The target is a bacterial cysteine-rich CPCC domain-containing protein.

Target sequence: MGNTKLCCACAAPLTPDFVGPNPNCCRHCTDEQGNVRPRETIQAGLAQWFRTWQPNLDDETAMVRAEHYMKAMPHWA

Starting minibinder: HPHPEFFDPEVHEKIVEYIKNGDEEKLIELAKSERNRIILIQYLIELLADKGEYDLAREVWREGGERIERIVRRLLKRLRRLVFN

The predicted pose of the binder on its target:
Amino acid sequence: MGNTKLCCACAAPLTPDFVGPNPNCCRHCTDEQGNVRPRETIQAGLAQWFRTWQPNLDDETAMVRAEHYMKAMPHWA
Amino acid sequence: HPHPEFFDPEVHEKIVEYIKNGDEEKLIELAKSERNRIILIQYLIELLADKGEYDLAREVWREGGERIERIVRRLLKRLRRLVFN
């Protein structure tokens, strides 16, 4: 397959490293049953990811950016 | 939770540089590898969403894997403006 599906909750690529029990969501966005985790949990994870390459980004700003990022995702739209 | 497989500050720095310089062909060349294409897609979604361009960010989510060259060619001037602002 020439194109990789993206997680509908966070845009993580659904490669073998990210697949989980839900075919539309990555394993980081779902619990063991394949249910998408609470919105705030996913927001916090994305904020942490943003701070990984923007080390001077404070937590509140990172959380706001994560909220905006999630608004673009099909699951949260 | 972070996405450590796609954390690559060198690639991120190149993406920002190429957008600022309007270097369309270097962005397209960078995106030929699946790994770098995914990093580019996620960066574009973050940038567009942060600037309130949710419809464009969703288009990148939906189309980026198959159509990243088209997206770059169409959006580069807008992306450059957003990065400088």

Every structure and binding outcome here is a computational prediction, not a measurement.

Problem: The starting binder is our template. Suppose it receives F to R at position 7 and I to M at position 45. What happens to binding?

Solution: It is predicted to weaken. Binder R7 only grazes target T52 and W53, against which F7 rests, while M45 keeps target Y69 and M73 and adds A11. Either substitution could be responsible, and neither is kept.

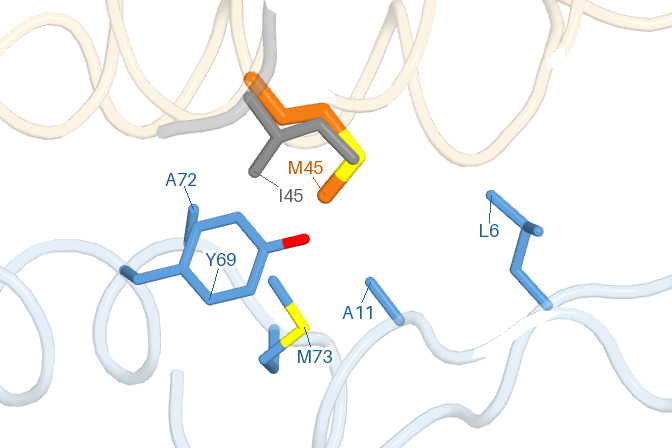
I to M at position 45, with the old side chain gray, the new one orange, and target residues including Y69 and M73 blue. Here and below, any dashes link polar atoms that lie close in one sampled model; the description keeps to bonds found in a majority of the models.

Problem: Does the mutant with G to M at position 65 bind more tightly than the template?

Solution: Yes, tighter binding is predicted. Glycine hardly reaches target N3, whereas methionine lies against N3 and L6 and hydrogen-bonds to N3 through its backbone. The nonpolar side chain probably fills unused space. This mutant becomes the template.

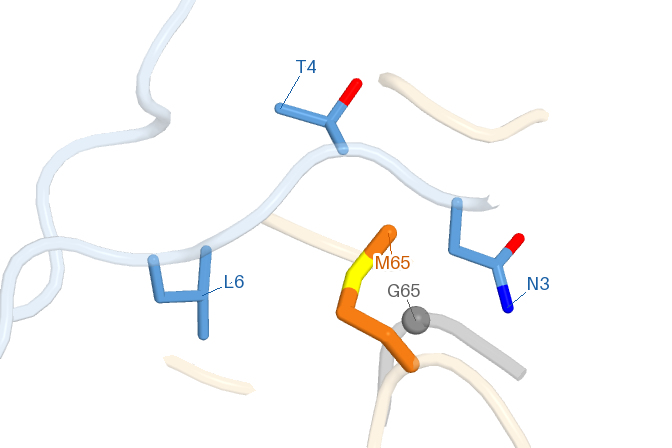
G to M at position 65, beside target N3, T4 and L6.

Problem: You need a binder at least as good as the template. Does Q to Y at position 42 clear that bar?

Solution: No, it is predicted to fall short. Tyrosine trades a hydrogen bond to the target's A11 backbone for contact with A12, P13 and W49. Binder A49 and R58 also lose contacts, suggesting that the bulky, rigid ring shifts the fit. The template stays.

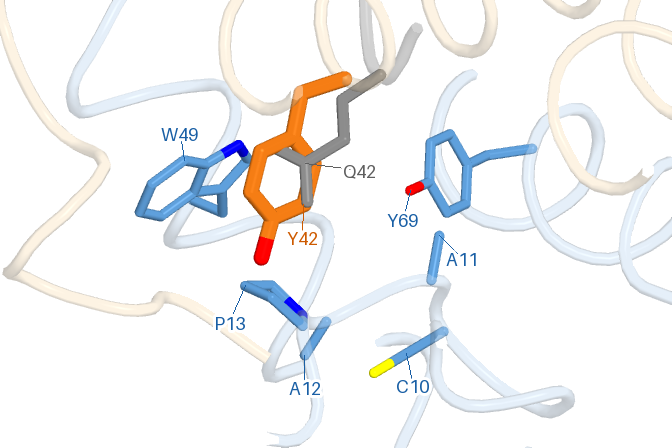
Q to Y at position 42, among target A11, A12, P13 and W49.

Problem: What affinity change is expected from Y to F at position 54 with E to L at position 66?

Solution: None to speak of is predicted. Either ring at 54 meets target H68 and K71, so the hydroxyl seems dispensable, and position 66 only brushes target N3 before and after. Neither substitution is kept.

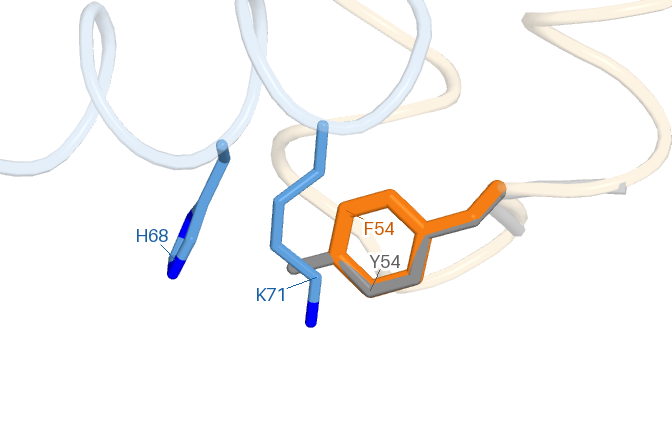
Y to F at position 54, beside target H68 and K71.

Problem: Would E to L at position 66 alone make binding weaker or stronger?

Solution: Probably neither, as the two are modelled as roughly equal. Leucine now sits closer against target N3 than glutamate does, but this polar neighbour may offer it little. The template stands.

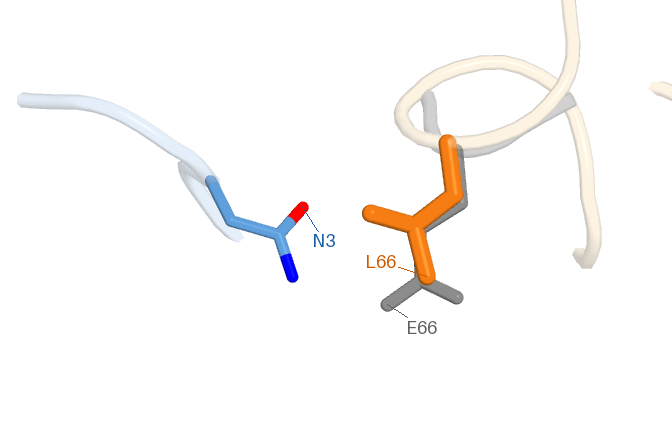
E to L at position 66, near target N3.

Problem: Suppose we introduce F to V at position 7 and Q to R at position 42. How does binding respond?

Solution: Little change is predicted. Valine retains target T52 and W53. Arginine keeps the hydrogen bond to the target's A11 backbone, adds bonds to the C10 backbone and Y69, and touches W49. The added contacts bring no net gain, and the pair is dropped.

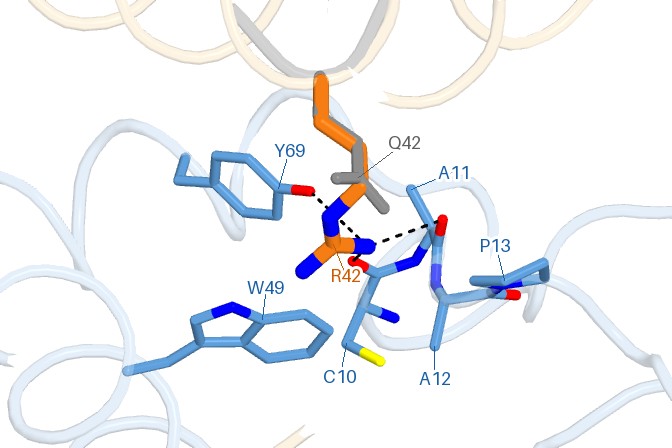
Q to R at position 42, among target C10, A11, W49 and Y69.

Problem: Does the mutant with E to F at position 46 and Y to F at position 54 bind more tightly than the template?

Solution: Yes, its computed binding is tighter. Binder F46 gives up glutamate's hydrogen bond to target Q54 and salt bridge with R65, but nestles among F50, W53, R65 and Y69. F54 keeps its contacts and looked neutral earlier, so the likelier cause is an aromatic ring at 46 suiting this aromatic patch. Both substitutions enter the template.

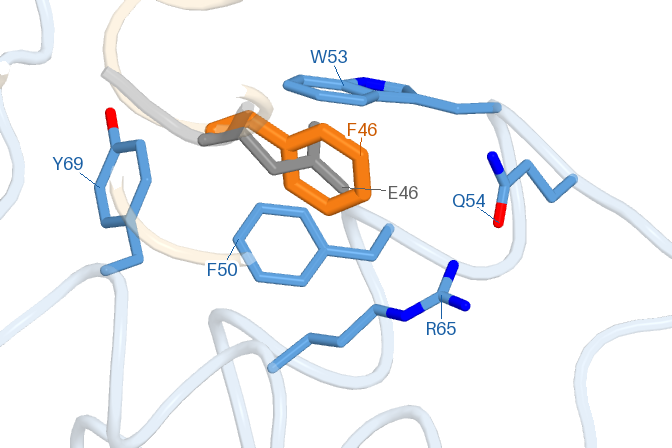
E to F at position 46, among target F50, W53, R65 and Y69.

Problem: Does the mutant with Q to N at position 42 and W to K at position 61 at least match the template?

Solution: No, its predicted binding falls short. Asparagine preserves glutamine's contacts and adds a hydrogen bond to target Y69. Lysine loses tryptophan's contact with target C8 and hydrogen bond to the C7 backbone, and brings a charge to nonpolar L6, A11, M73 and P74. Both are discarded.

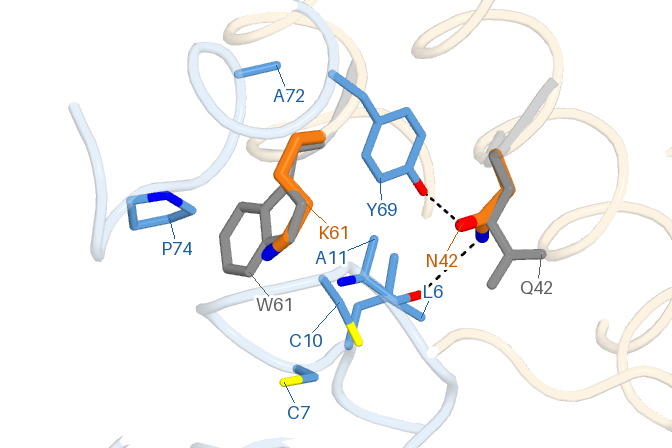
W to K at position 61 and Q to N at position 42, with target L6, C7, A11, Y69 and P74.

Problem: What is the expected affinity change for Q to N at position 42 alone?

Solution: Essentially none is predicted, so the template stays. Asparagine again holds the target's A11 backbone and W49 while bonding to Y69. This points to the replacement of binder W61 as the previous mutant's weakness.

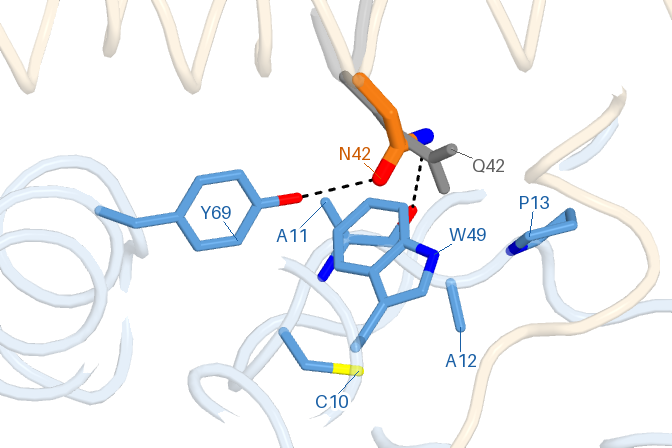
Q to N at position 42, near target A11, W49 and Y69.

Problem: Would P to L at position 2 with D to Y at position 50 weaken or strengthen binding?

Solution: Probably neither, according to the prediction. Proline only skims target F18 and H28, while leucine contacts H28, G45 and L46 and makes a backbone hydrogen bond to H28. Tyrosine replaces the salt bridge to target R65 with a hydrogen bond. The effects may be small or may cancel, and neither substitution is retained.

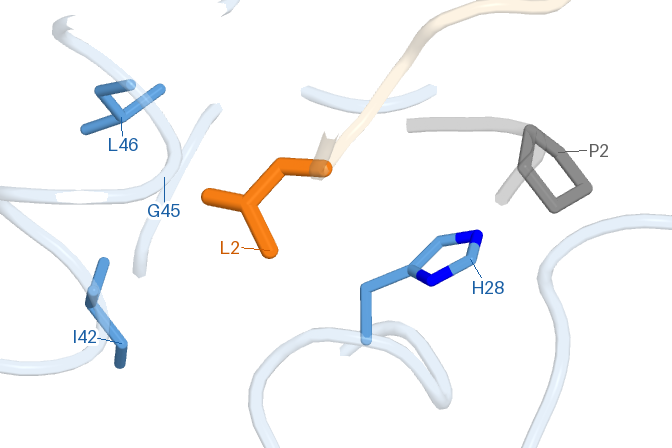
P to L at position 2, with the old binder overlaid on the new pose, near target H28, G45 and L46.

Problem: Suppose the template receives F to N at position 7 and F to V at position 54. What happens to binding?

Solution: Little change is expected. Asparagine still touches target W53 and adds a hydrogen bond to T52, while valine keeps target K71 but loses H68. Neither ring appears essential, and the template is unchanged.

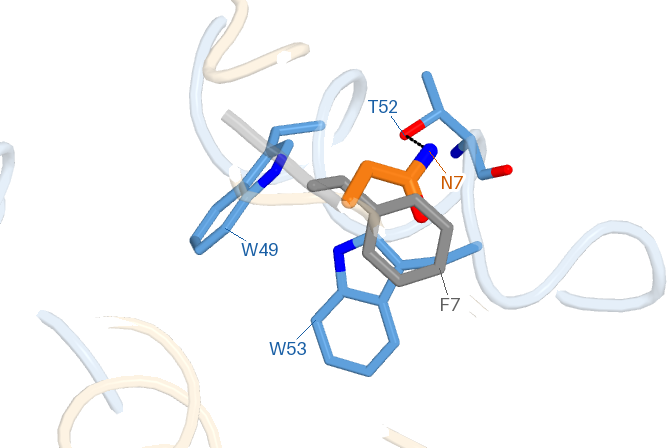
F to N at position 7, beside target W49, T52 and W53.

Problem: Does I to Q at position 38 with F to Y at position 46 tighten binding?

Solution: No, predicted binding is essentially unchanged. Glutamine keeps target P13 but loses L6. Tyrosine retains phenylalanine's neighbours and adds hydrogen bonds to target Q54 and R65, consistent with the ring being what matters. The pair is set aside.

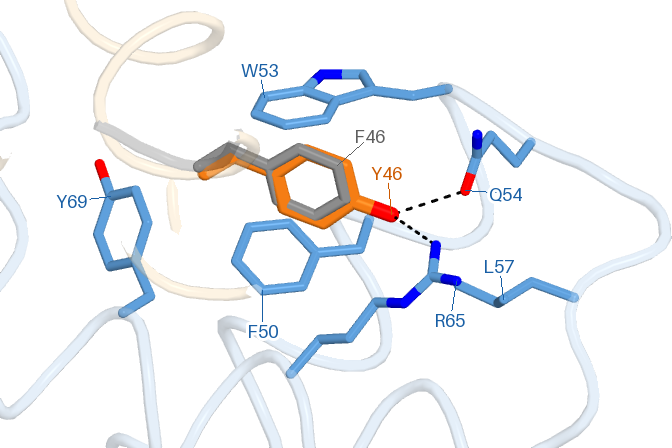
F to Y at position 46, among target F50, W53, Q54, R65 and Y69.

Problem: With the template as the bar, does E to S at position 34 with Q to V at position 42 reach it?

Solution: Yes, it is predicted to match the template, though it does not replace it. Serine loses the hydrogen bonds to target T4. Valine loses the bond to the target's A11 backbone but leans on W49 and Y69. These polar links seem dispensable.

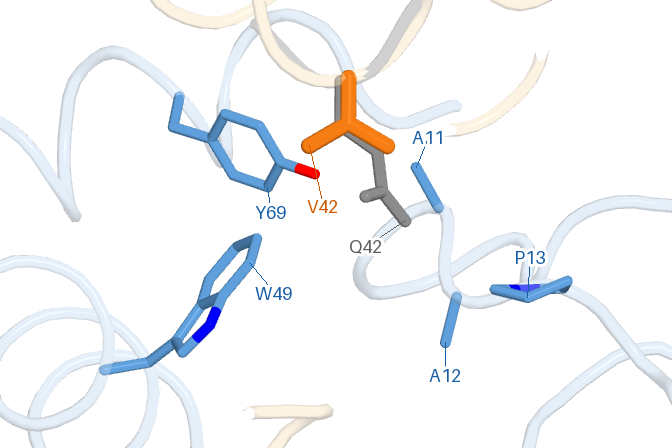
Q to V at position 42, near target A11, W49 and Y69.

Problem: What affinity change is expected from F to H at position 6 with F to Y at position 7?

Solution: Nothing appreciable is predicted. Histidine keeps target P13 and adds F18, and tyrosine keeps target W53 and adds T52. Exchanging rings may simply preserve the fit, and the template stands.

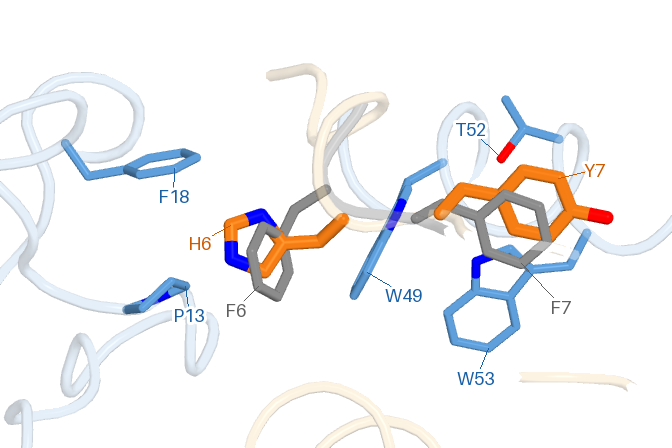
F to Y at position 7 and F to H at position 6, with target P13, F18, T52 and W53.

Problem: Would F to L at position 6 with A to S at position 57 make binding weaker or stronger?

Solution: It is modelled as roughly equal. Leucine takes over the nonpolar contact with target P13, and serine, like alanine, scarcely reaches target A72. Neither is carried forward.

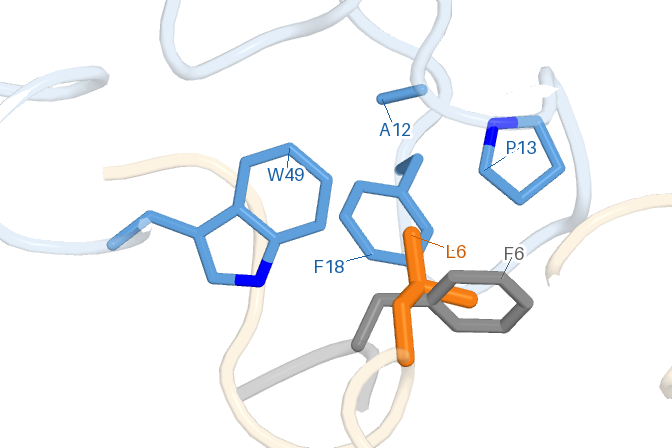
F to L at position 6, near target A12, P13, F18 and W49.

Problem: Suppose we introduce E to T at position 34 and R to I at position 58. What becomes of binding?

Solution: It is predicted to change little. Threonine exchanges hydrogen bonds to target T4 for contact with M1. Isoleucine keeps target A72 but loses A77 and the bond to the K71 backbone. These bonds seem to contribute little, and the template stays.

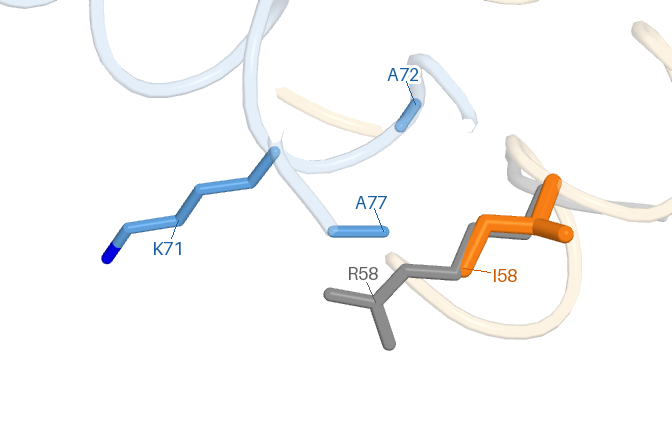
R to I at position 58, beside target K71, A72 and A77.

Problem: Does the mutant with I to A at position 45 and D to R at position 50 bind more tightly than the template?

Solution: No, predicted binding is far weaker. Alanine loses target M73 and nearly loses Y69, probably leaving a gap. Arginine puts a positive charge beside target R65, where aspartate forms a salt bridge. Losing that bridge was tolerated in the Y50 mutant, so the gap, the repulsion or both are likelier causes. The pair is discarded.

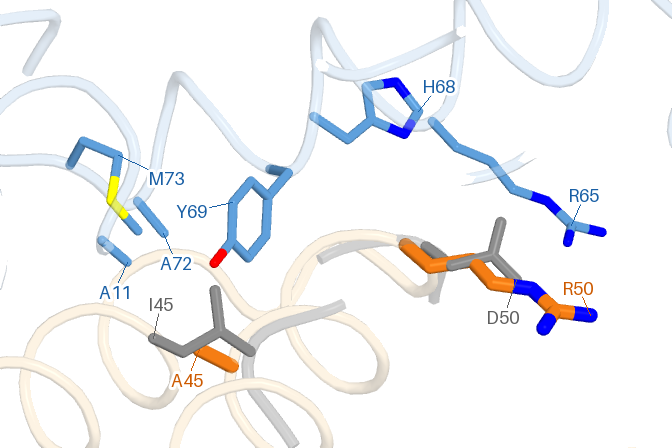
D to R at position 50 and I to A at position 45, with target R65, Y69 and M73.

Problem: Is the mutant with only F to L at position 6 at least as good as the template?

Solution: Yes, it is predicted to match it. Leucine again covers target P13 as phenylalanine does, suggesting that this contact needs no ring. The template keeps F6.

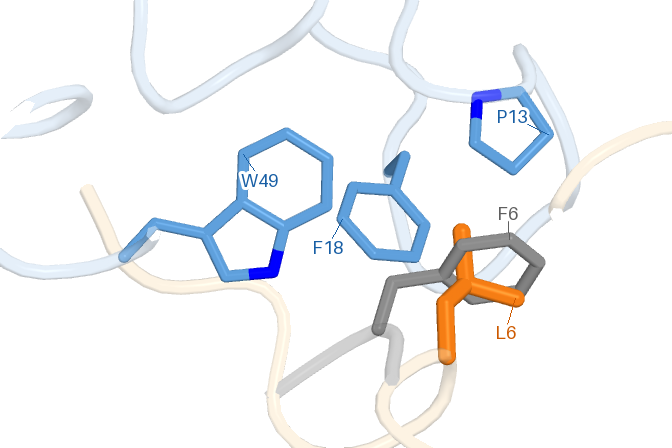
F to L at position 6, beside target P13, F18 and W49.

Problem: Would P to S at position 4 with F to L at position 84 make binding weaker or stronger?

Solution: Stronger, the prediction says. Position 4 only grazes target W49 either way, and position 84 has no consistent target contact. Elsewhere, binder H1 gains contact with target G45, and binder H3 loses a backbone hydrogen bond to target W49. The contacts do not explain the gain. Both substitutions are kept.

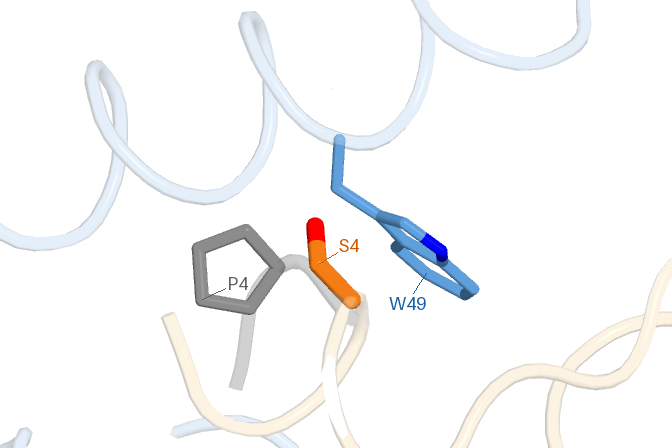
P to S at position 4, near target W49.

This mutant is the best design overall, predicted to bind far better than the starting binder, with a confidently modelled interface. It carries S4, F46, F54, M65 and L84.

Final sequence: HPHSEFFDPEVHEKIVEYIKNGDEEKLIELAKSERNRIILIQYLIFLLADKGEFDLAREVWREGMERIERIVRRLLKRLRRLVLN

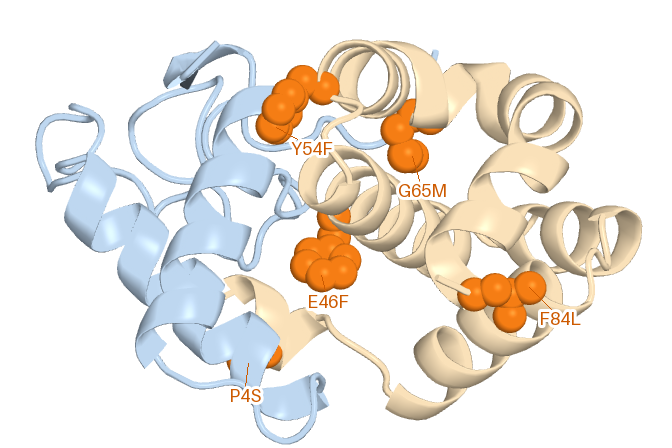
The final complex, with the target pale blue, the binder pale orange, and side chains that differ from the start as orange spheres.

Against this target, the predictions favor a well-filled nonpolar interface. That means an aromatic ring at binder position 46 for target F50, W53 and Y69, tryptophan at 61 for target L6, C8, M73 and P74, and methionine at 65 for target L6. They also favor keeping binder I45 against target Y69 and M73, and avoiding positive charge at 50 beside target R65, although both lessons come from paired substitutions. Binder S4 and L84 help as a pair for unclear reasons.

Binder positions 6, 34, 54, 58 and 66 tolerate the substitutions tried, and extra hydrogen bonds alone seem to offer little. Position 42 accepts glutamine, asparagine, arginine or valine. The predictions argue against tyrosine there, against lysine at 61 and, less certainly, against arginine at 7.